# Substitutions in a nanobody against a DUF3365 domain-containing protein

Target, a DUF3365 domain-containing protein from Pseudomonadota: MYKKLTITLFAAIISLPVLASDDVTEARALIKQFGSTLKGQLVGAMKEGGPVKALKFCNVRAPGIASDTAASSGWEVGRTSLKIRSKENAPDAWELGVLEQFESKKASGADPAKLDFSEVVESNGKKIFRYMKAIPTEKACLKCHAAKVSPEVEAELKELYPDDKARGFKEGDIRGAFSLSKPL

Starting nanobody, numbered sequentially along the chain: QVQLQESGGGLVQPGGSLRLSCAASGRTSSSYTMGWFRQAPGKGREFVASISWFVGLTDYTDSVKGRFTISRDNAKNTMYLQMNNLKPEDTATYYCARLEGFRTGPDAEFYDHWGQGTQVTVSS

A model of the two together, with the target as the first chain:
Amino acid sequence: MYKKLTITLFAAIISLPVLASDDVTEARALIKQFGSTLKGQLVGAMKEGGPVKALKFCNVRAPGIASDTAASSGWEVGRTSLKIRSKENAPDAWELGVLEQFESKKASGADPAKLDFSEVVESNGKKIFRYMKAIPTEKACLKCHAAKVSPEVEAELKELYPDDKARGFKEGDIRGAFSLSKPL
Amino acid sequence: QVQLQESGGGLVQPGGSLRLSCAASGRTSSSYTMGWFRQAPGKGREFVASISWFVGLTDYTDSVKGRFTISRDNAKNTMYLQMNNLKPEDTATYYCARLEGFRTGPDAEFYDHWGQGTQVTVSS
């Protein structure tokens, strides 16, 4: 493959579809980095103080991880959901449409773990690449996101997130999505 | 602590133009969104426009599309609202606001920092 690309590069590789593929690839790498950082620190918090410590981590630390990723990459990177716990994760109109599309595709049999979407949008005449990838609910997430959780978790949720909507999930539901944007 | 200060309001005839500015101080390099809201006497606070700071995603209420343009200058930590073809209905106190994160959108309850407001009056 590399030799074929080198041989054909004399005529063709400048083809701009490679740039679109590079943006999706970069977005996926950032999701892996962001997701791994969040998961690693959540696991650490769970080990130190169980689900209550993990909720305090999400409340205090998770926004900073998103900001650090943006600063290091030149992308906005975050999460959004139809059922939010934190107000800053409320979807914008474009994200809402994509989240609803993900739910429709899942209802038609698609695997939530494989759902993604990208689009170039315009804002003030400037082009912005946007990418979203669905986040399926894993069994471990149910300690804080199921319809019923421990009394200790209930009390902490009421204190930290009085308007919390991120409940009632079952394994395999779409909990939300990673949402990324980059100026072009 | 983020502090927001609006300027550029005033009295203008219908069809005229104004440019509002919102200077932010105490800002870190964090990702955020800034917006303009307005409030006429006896009415609720209404969304006008928003811009995500890092990427520049924009949103506008329908009644201002094509007439108003939101922008920002990262170096000056300043957001602007260019208001063209002003109408008497645009008369209000205009507030700048800040939201943590990169989302744009109309829900005032999600904005966590507010300026003091600047008056725009469009006299017929």
């Amino acid at each position: 493959m590399y030799k074929k690309l080198t041989i054909t590069l004399f005529a063709a590789i400048i083809s701009l579809p490679v740039l679109a593929s590079d943006d999706v690839t970069e977005a996926r790498a950032l999701i892996k980095q962001f997701g791994s950082t969040l998961k690693g620190q959540l696991v650490g918090a769970m080990k130190e103080g169980g689900p209550v410590k993990a909720l305090k981590f999400c409340n205090v630390r998770a926004p900073g991880i998103a900001s650090d990723t943006a600063a290091s990459s030149g992308w906005e990177v975050g999460r959004t959901s139809l059922k939010i716990r934190s107000k800053e994760n409320a979807p914008d109109a474009w994200e809402l449409g994509v989240l609803e599309q993900f739910e429709s595709k899942k209802a038609s049999g698609a695997d939530p773990a494989k759902l993604d979407f990208s689009e170039v949008v315009e804002s003030n005449g400037k082009k912005i690449f946007r990418y979203m990838k669905a986040i399926p609910t894993e069994k471990a997430c149910l300690k804080c996101h199921a319809a019923k959780v421990s009394p200790e978790v209930e009390a902490e949720l009421k204190e930290l997130y009085p308007d919390d909507k991120a409940r009632g999930f079952k394994e395999g539901d779409i909990r939300g999505a990673f949402s990324l944007s980059k100026p072009l | 602590q983020v502090q927001l200060q609006e300027s550029g309001g005033g009295l203008v005839q219908p069809g005229g133009s104004l440019r509002l500015s919102c200077a932010a101080s105490g800002r870190t390099s964090s990702s955020y969104t800034m917006g303009w809201f307005r409030q006429a006497p006896g009415k609720g606070r209404e969304f006008v426009a928003s811009i995500s700071w890092f990427v520049g995603l924009t949103d506008y209420t329908d009644s201002v599309k094509g007439r108003f343009t939101i922008s920002r200058d990262n170096a000056k930590n300043t957001m602007y609202l260019q208001m063209n073809n002003l109408k008497p209905e645009d008369t209000a106190t205009y507030y700048c606001a800040r939201l943590e994160g990169f989302r744009t959108g109309p829900d005032a309850e999600f904005y966590d920092h507010w300026g003091q407001g600047t008056q725009v009056t469009v006299s017929s």

All structures and binding outcomes here are computed predictions, and none comes from an experiment.

## The CDR1 and CDR2 side of the interface

The first mutant, S31Q + L57E, is predicted to bind far worse than the starting design. Originally, S31 in the nanobody's CDR1 hydrogen bonds to target E76, while L57 in CDR2 rests against target I128 and R130. The mutant has no reliable bound arrangement. Glutamate might seem a good partner for R130, but it is probably a poor neighbour for nonpolar I128. Either substitution could be responsible, and neither is kept.

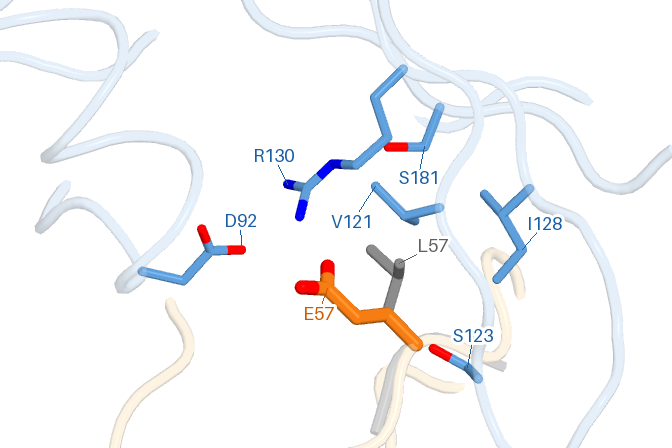
L57E laid onto the earlier pose near target I128 and R130, with the old side chain gray, the new one orange and target residues blue. Each close-up shows one of several predicted models, with close polar atoms joined by dashes; a bond that most other predictions lack is treated as absent in the text.

V55F + T104H also gives a large predicted loss against the start. Nanobody V55, in CDR2, nestles among target strand residues E76, I128, S181 and P183, whereas T104 in CDR3 only grazes target D92. The mutant cannot be placed with confidence. A phenyl ring may be too bulky for the valine's site, although the histidine could also contribute.

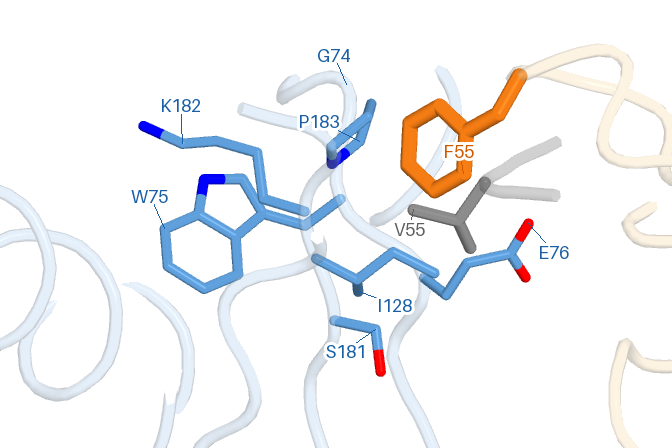
V55F among target E76, I128, S181 and P183.

## CDR3 and the flanking contacts

T104V + F110Y, both in CDR3, is predicted to be beneficial and becomes the running best. V104 lightly touches target A93 as well as D92. Y110 retains the phenylalanine's packing against target K87 and A90 and extends it to I84. Elsewhere, nanobody T58 gains a hydrogen bond to target S123, and nanobody R103 gains contact with target N89. The broader contact may explain the gain, but neither substitution can be credited alone.

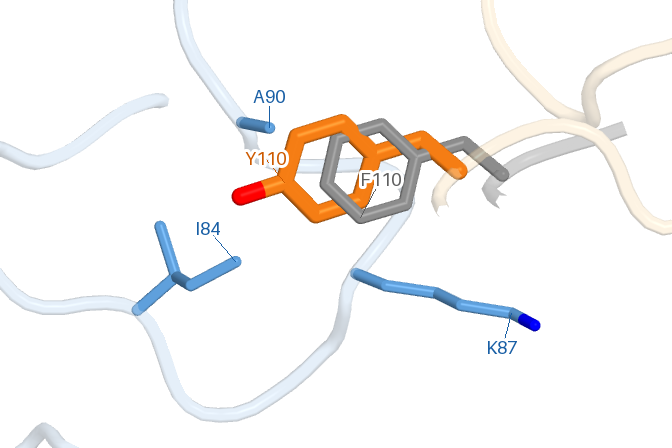
F110Y beside target I84, K87 and A90.

S30N, in CDR1, is predicted to be neutral and is not retained. Serine skims target S67 and E76, and asparagine skims only E76. Exchanging small polar residues at the rim appears to matter little.

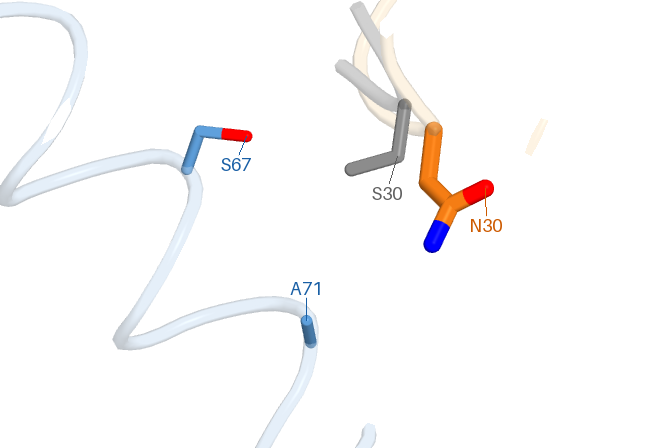
S30N near target S67 and A71.

With L57M + Y110Q, the predicted loss is large. No dependable pose emerges once the leucine against target I128 and R130 and the tyrosine against target I84, K87 and A90 are both replaced. Methionine is hydrophobic but lacks leucine's branched shape, and glutamine lacks the aromatic surface. Their effects cannot be separated here.

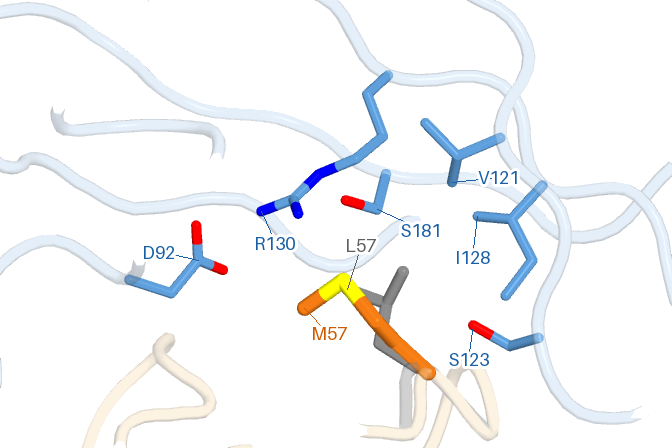
L57M superimposed on the earlier pose, near target V121, I128 and R130.

## Within the CDR3 loop

F102L + E109G is predicted to be strongly deleterious. In the running best, F102 lies against target E76, V77 and S179, and E109 makes only glancing contact with target K87. The mutant's position on the target is uncertain. Leucine may cover the strands less well than a flat ring, or glycine may loosen the loop.

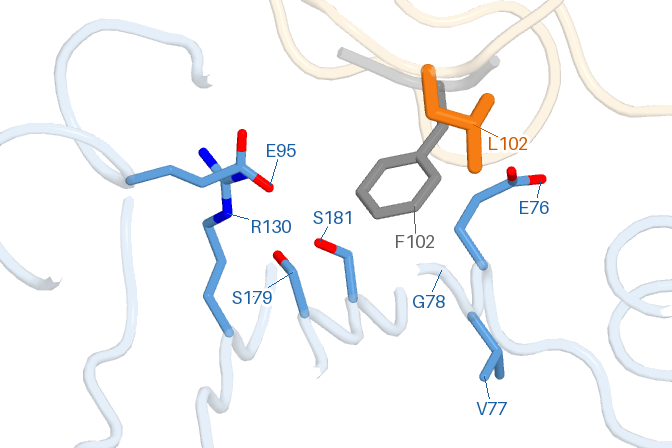
F102L laid onto the earlier pose beside target E76, V77 and S179.

The single mutant P106T is predicted to bind much worse. Neither residue makes lasting contact with the target, so direct contacts do not explain the result. Farther away, nanobody F54 loses its packing against target W75, and nanobody R72 approaches the similarly charged target K126. Proline restricts the backbone, so it may hold CDR3 in a shape that seats the whole nanobody.

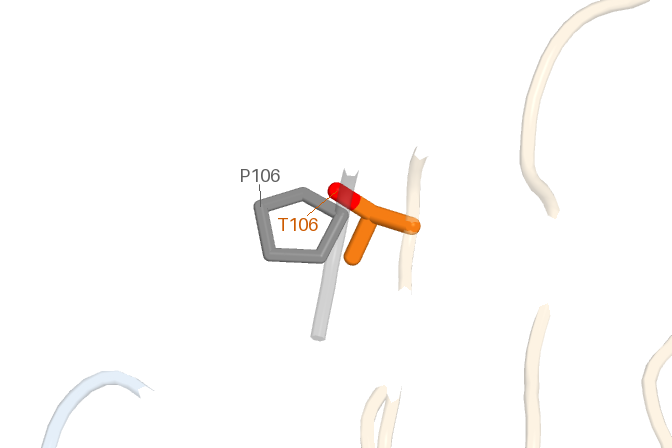
P106T, with no target residue close enough to be drawn.

E100P leaves predicted binding about the same, and the running best stands. The glutamate's faint contact with target E88 disappears, as does the packing of nanobody R103 against target T80. Neither interaction seems essential.

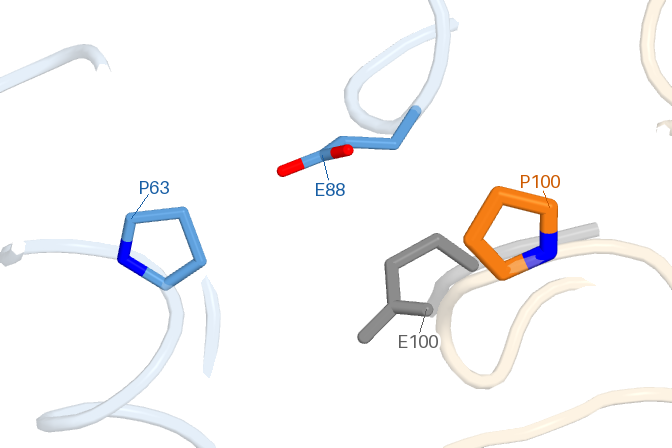
E100P near target P63 and E88.

F102V brings a predicted loss. Of the ring's target partners E76, V77 and S179, valine keeps only E76. Nanobody S52 and the V55 backbone gain hydrogen bonds to target E76, and nanobody D112 forms a salt bridge with target K87. However, nanobody S31 loses its bond to E76, and R103 lets go of target E88 and N89. The new polar contacts apparently do not compensate for a side chain too short to span the strands.

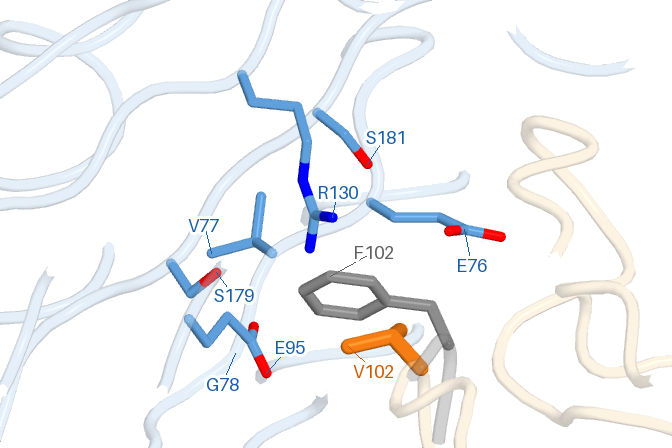
F102V facing target E76, V77, G78 and S179.

For F102Q + R103D, the prediction is far worse binding. Nanobody R103 normally hydrogen bonds to the target backbone at R79 and E88, lies against T80, N89, P91 and E95, and forms a salt bridge with E95. This mutant reverses that charge, replaces the neighbouring ring with a polar amide, and has no convincing pose. Both changes are plausible causes.

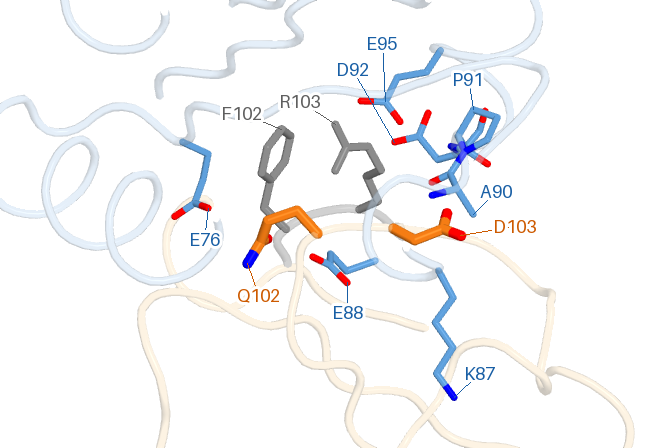
F102Q + R103D laid onto the earlier pose, with target E76, E88, P91 and E95.

## The target's strands and the loop around D92

L57A is predicted to be highly deleterious. Alanine removes most of the CDR2 side chain that meets target I128 and R130, and the complex is no longer modelled with confidence. This isolates the importance of L57. Together with the glutamate and methionine double mutants, it suggests that the site favors leucine's size, shape and nonpolar character.

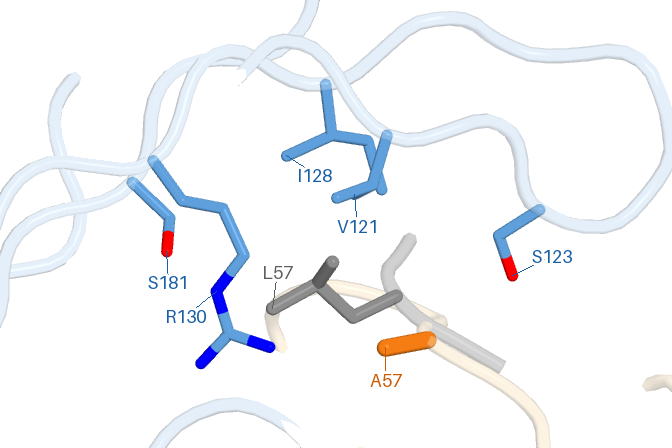
L57A opposite target V121, I128 and R130.

R103D alone causes a large predicted loss, again without a reliable pose. Aspartate cannot donate arginine's hydrogen bonds to the target backbone, and it would bring negative charge toward target E95. This CDR3 substitution is thus damaging even with F102 intact, probably because both reach and charge matter.

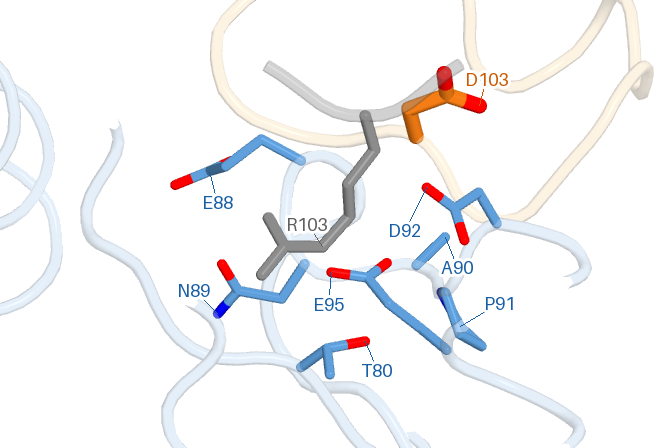
R103D superimposed on the earlier pose among target E88, N89, P91 and E95.

G56R + V104P is predicted to bind far worse than the running best. Beforehand, G56 in CDR2 just reaches target S123 and I128, and V104 brushes target D92 and A93. Afterwards, no trustworthy placement is found. Such light contacts explain little: arginine may crowd the space beside glycine, or proline may distort the backbone next to nanobody R103.

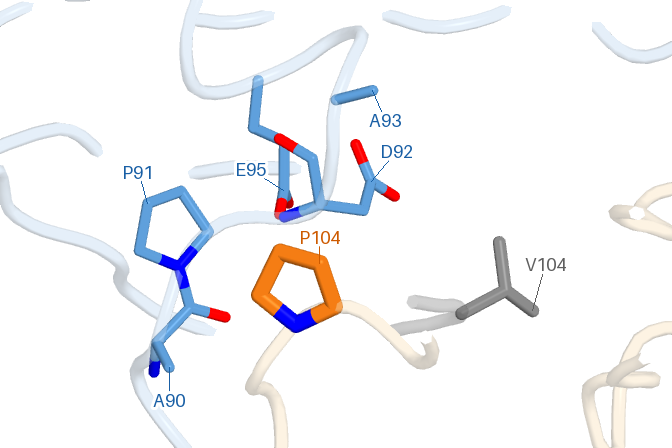
V104P laid onto the earlier pose near target P91, D92 and A93.

## The edges near target K87 and E76

Y110R, in CDR3, yields a predicted gain and is carried forward. Tyrosine's packing against target I84, K87 and A90 is lost, and arginine makes no persistent contact in its place. Nanobody F102 also loses target S179, and nanobody R103 loses target T80 and N89. The contacts do not explain the improvement, but an aromatic ring is evidently unnecessary here.

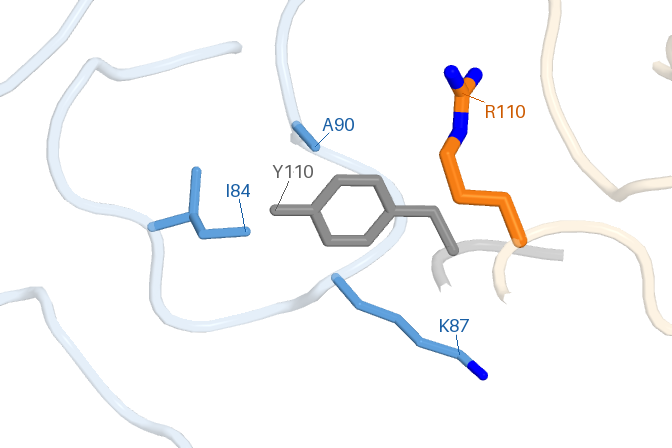
Y110R beside target I84, K87 and A90.

F54R + G105L is predicted to bind better still and becomes the running best. In CDR2, R54 keeps the phenylalanine's contacts with target G74 and E76, reaches the helix at A70, and adds a salt bridge to E76. In CDR3, L105 leans against target D92, where glycine had no stable contact. Nanobody R103 regains target N89 and hydrogen bonds to the backbone of A90, while nanobody R110 bonds to the backbone of target K87. Charge pairing and added packing may both help, in unknown proportions.

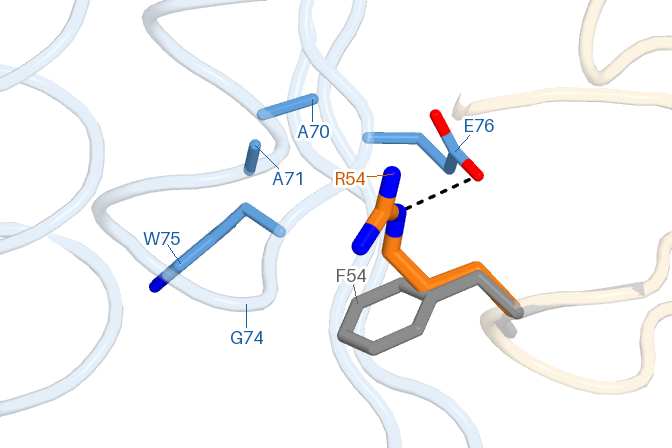
F54R near target A70, G74 and E76.

R54I is predicted to be deleterious, so arginine stays. Isoleucine still meets target A70 and E76 but gives up G74 and the salt bridge. Nanobody S30 gains a hydrogen bond to target S67, while nanobody F102 loses target G78. Because L105 is unchanged, this supports a role for arginine's charge or reach, although it does not measure arginine against the original phenylalanine.

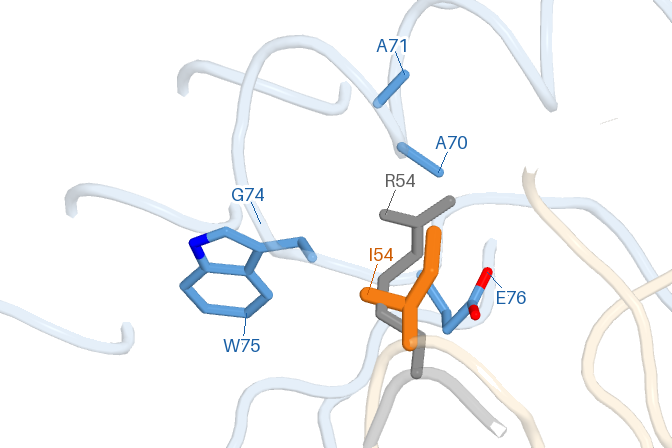
R54I near target A70, G74 and E76.

## The interface as a whole

The best design carries F54R + T104V + G105L + F110R. It has a confidently modelled interface and is predicted to bind far better than the start.

Final sequence: QVQLQESGGGLVQPGGSLRLSCAASGRTSSSYTMGWFRQAPGKGREFVASISWRVGLTDYTDSVKGRFTISRDNAKNTMYLQMNNLKPEDTATYYCARLEGFRVLPDAERYDHWGQGTQVTVSS

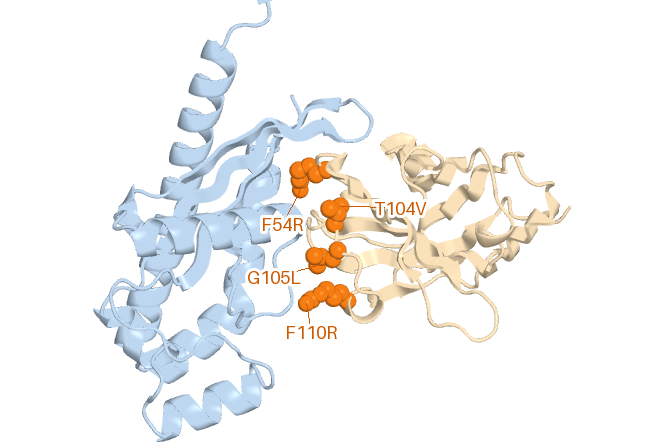
The final complex, with the target pale blue, the nanobody pale orange and side chains that differ from the start as orange spheres.

The predictions favor a binder that combines nonpolar packing on the target's strands with positive side chains at its glutamates. Single substitutions support leucine at 57 against target I128 and R130, phenylalanine at 102 over target E76 to G78, arginine at 103 for target E95 and the nearby backbone, and arginine at 54 for target E76. They also favor proline at 106, perhaps for loop shape, and arginine over tyrosine at 110.

Nanobody V104 and L105 belong to beneficial pairs, but their individual value is unresolved. The same uncertainty applies to the retained packing of V55 and the hydrogen bonds from nanobody S31, T58 and Y60 to target E76, S123 and N124, respectively.

The predictions disfavor shrinking binder residues 57 or 102, placing an acid at 103, and exchanging R54 for isoleucine or P106 for threonine. Bulky residues at 55 or 56 and proline at 104 also warrant caution, although that evidence comes only from double mutants.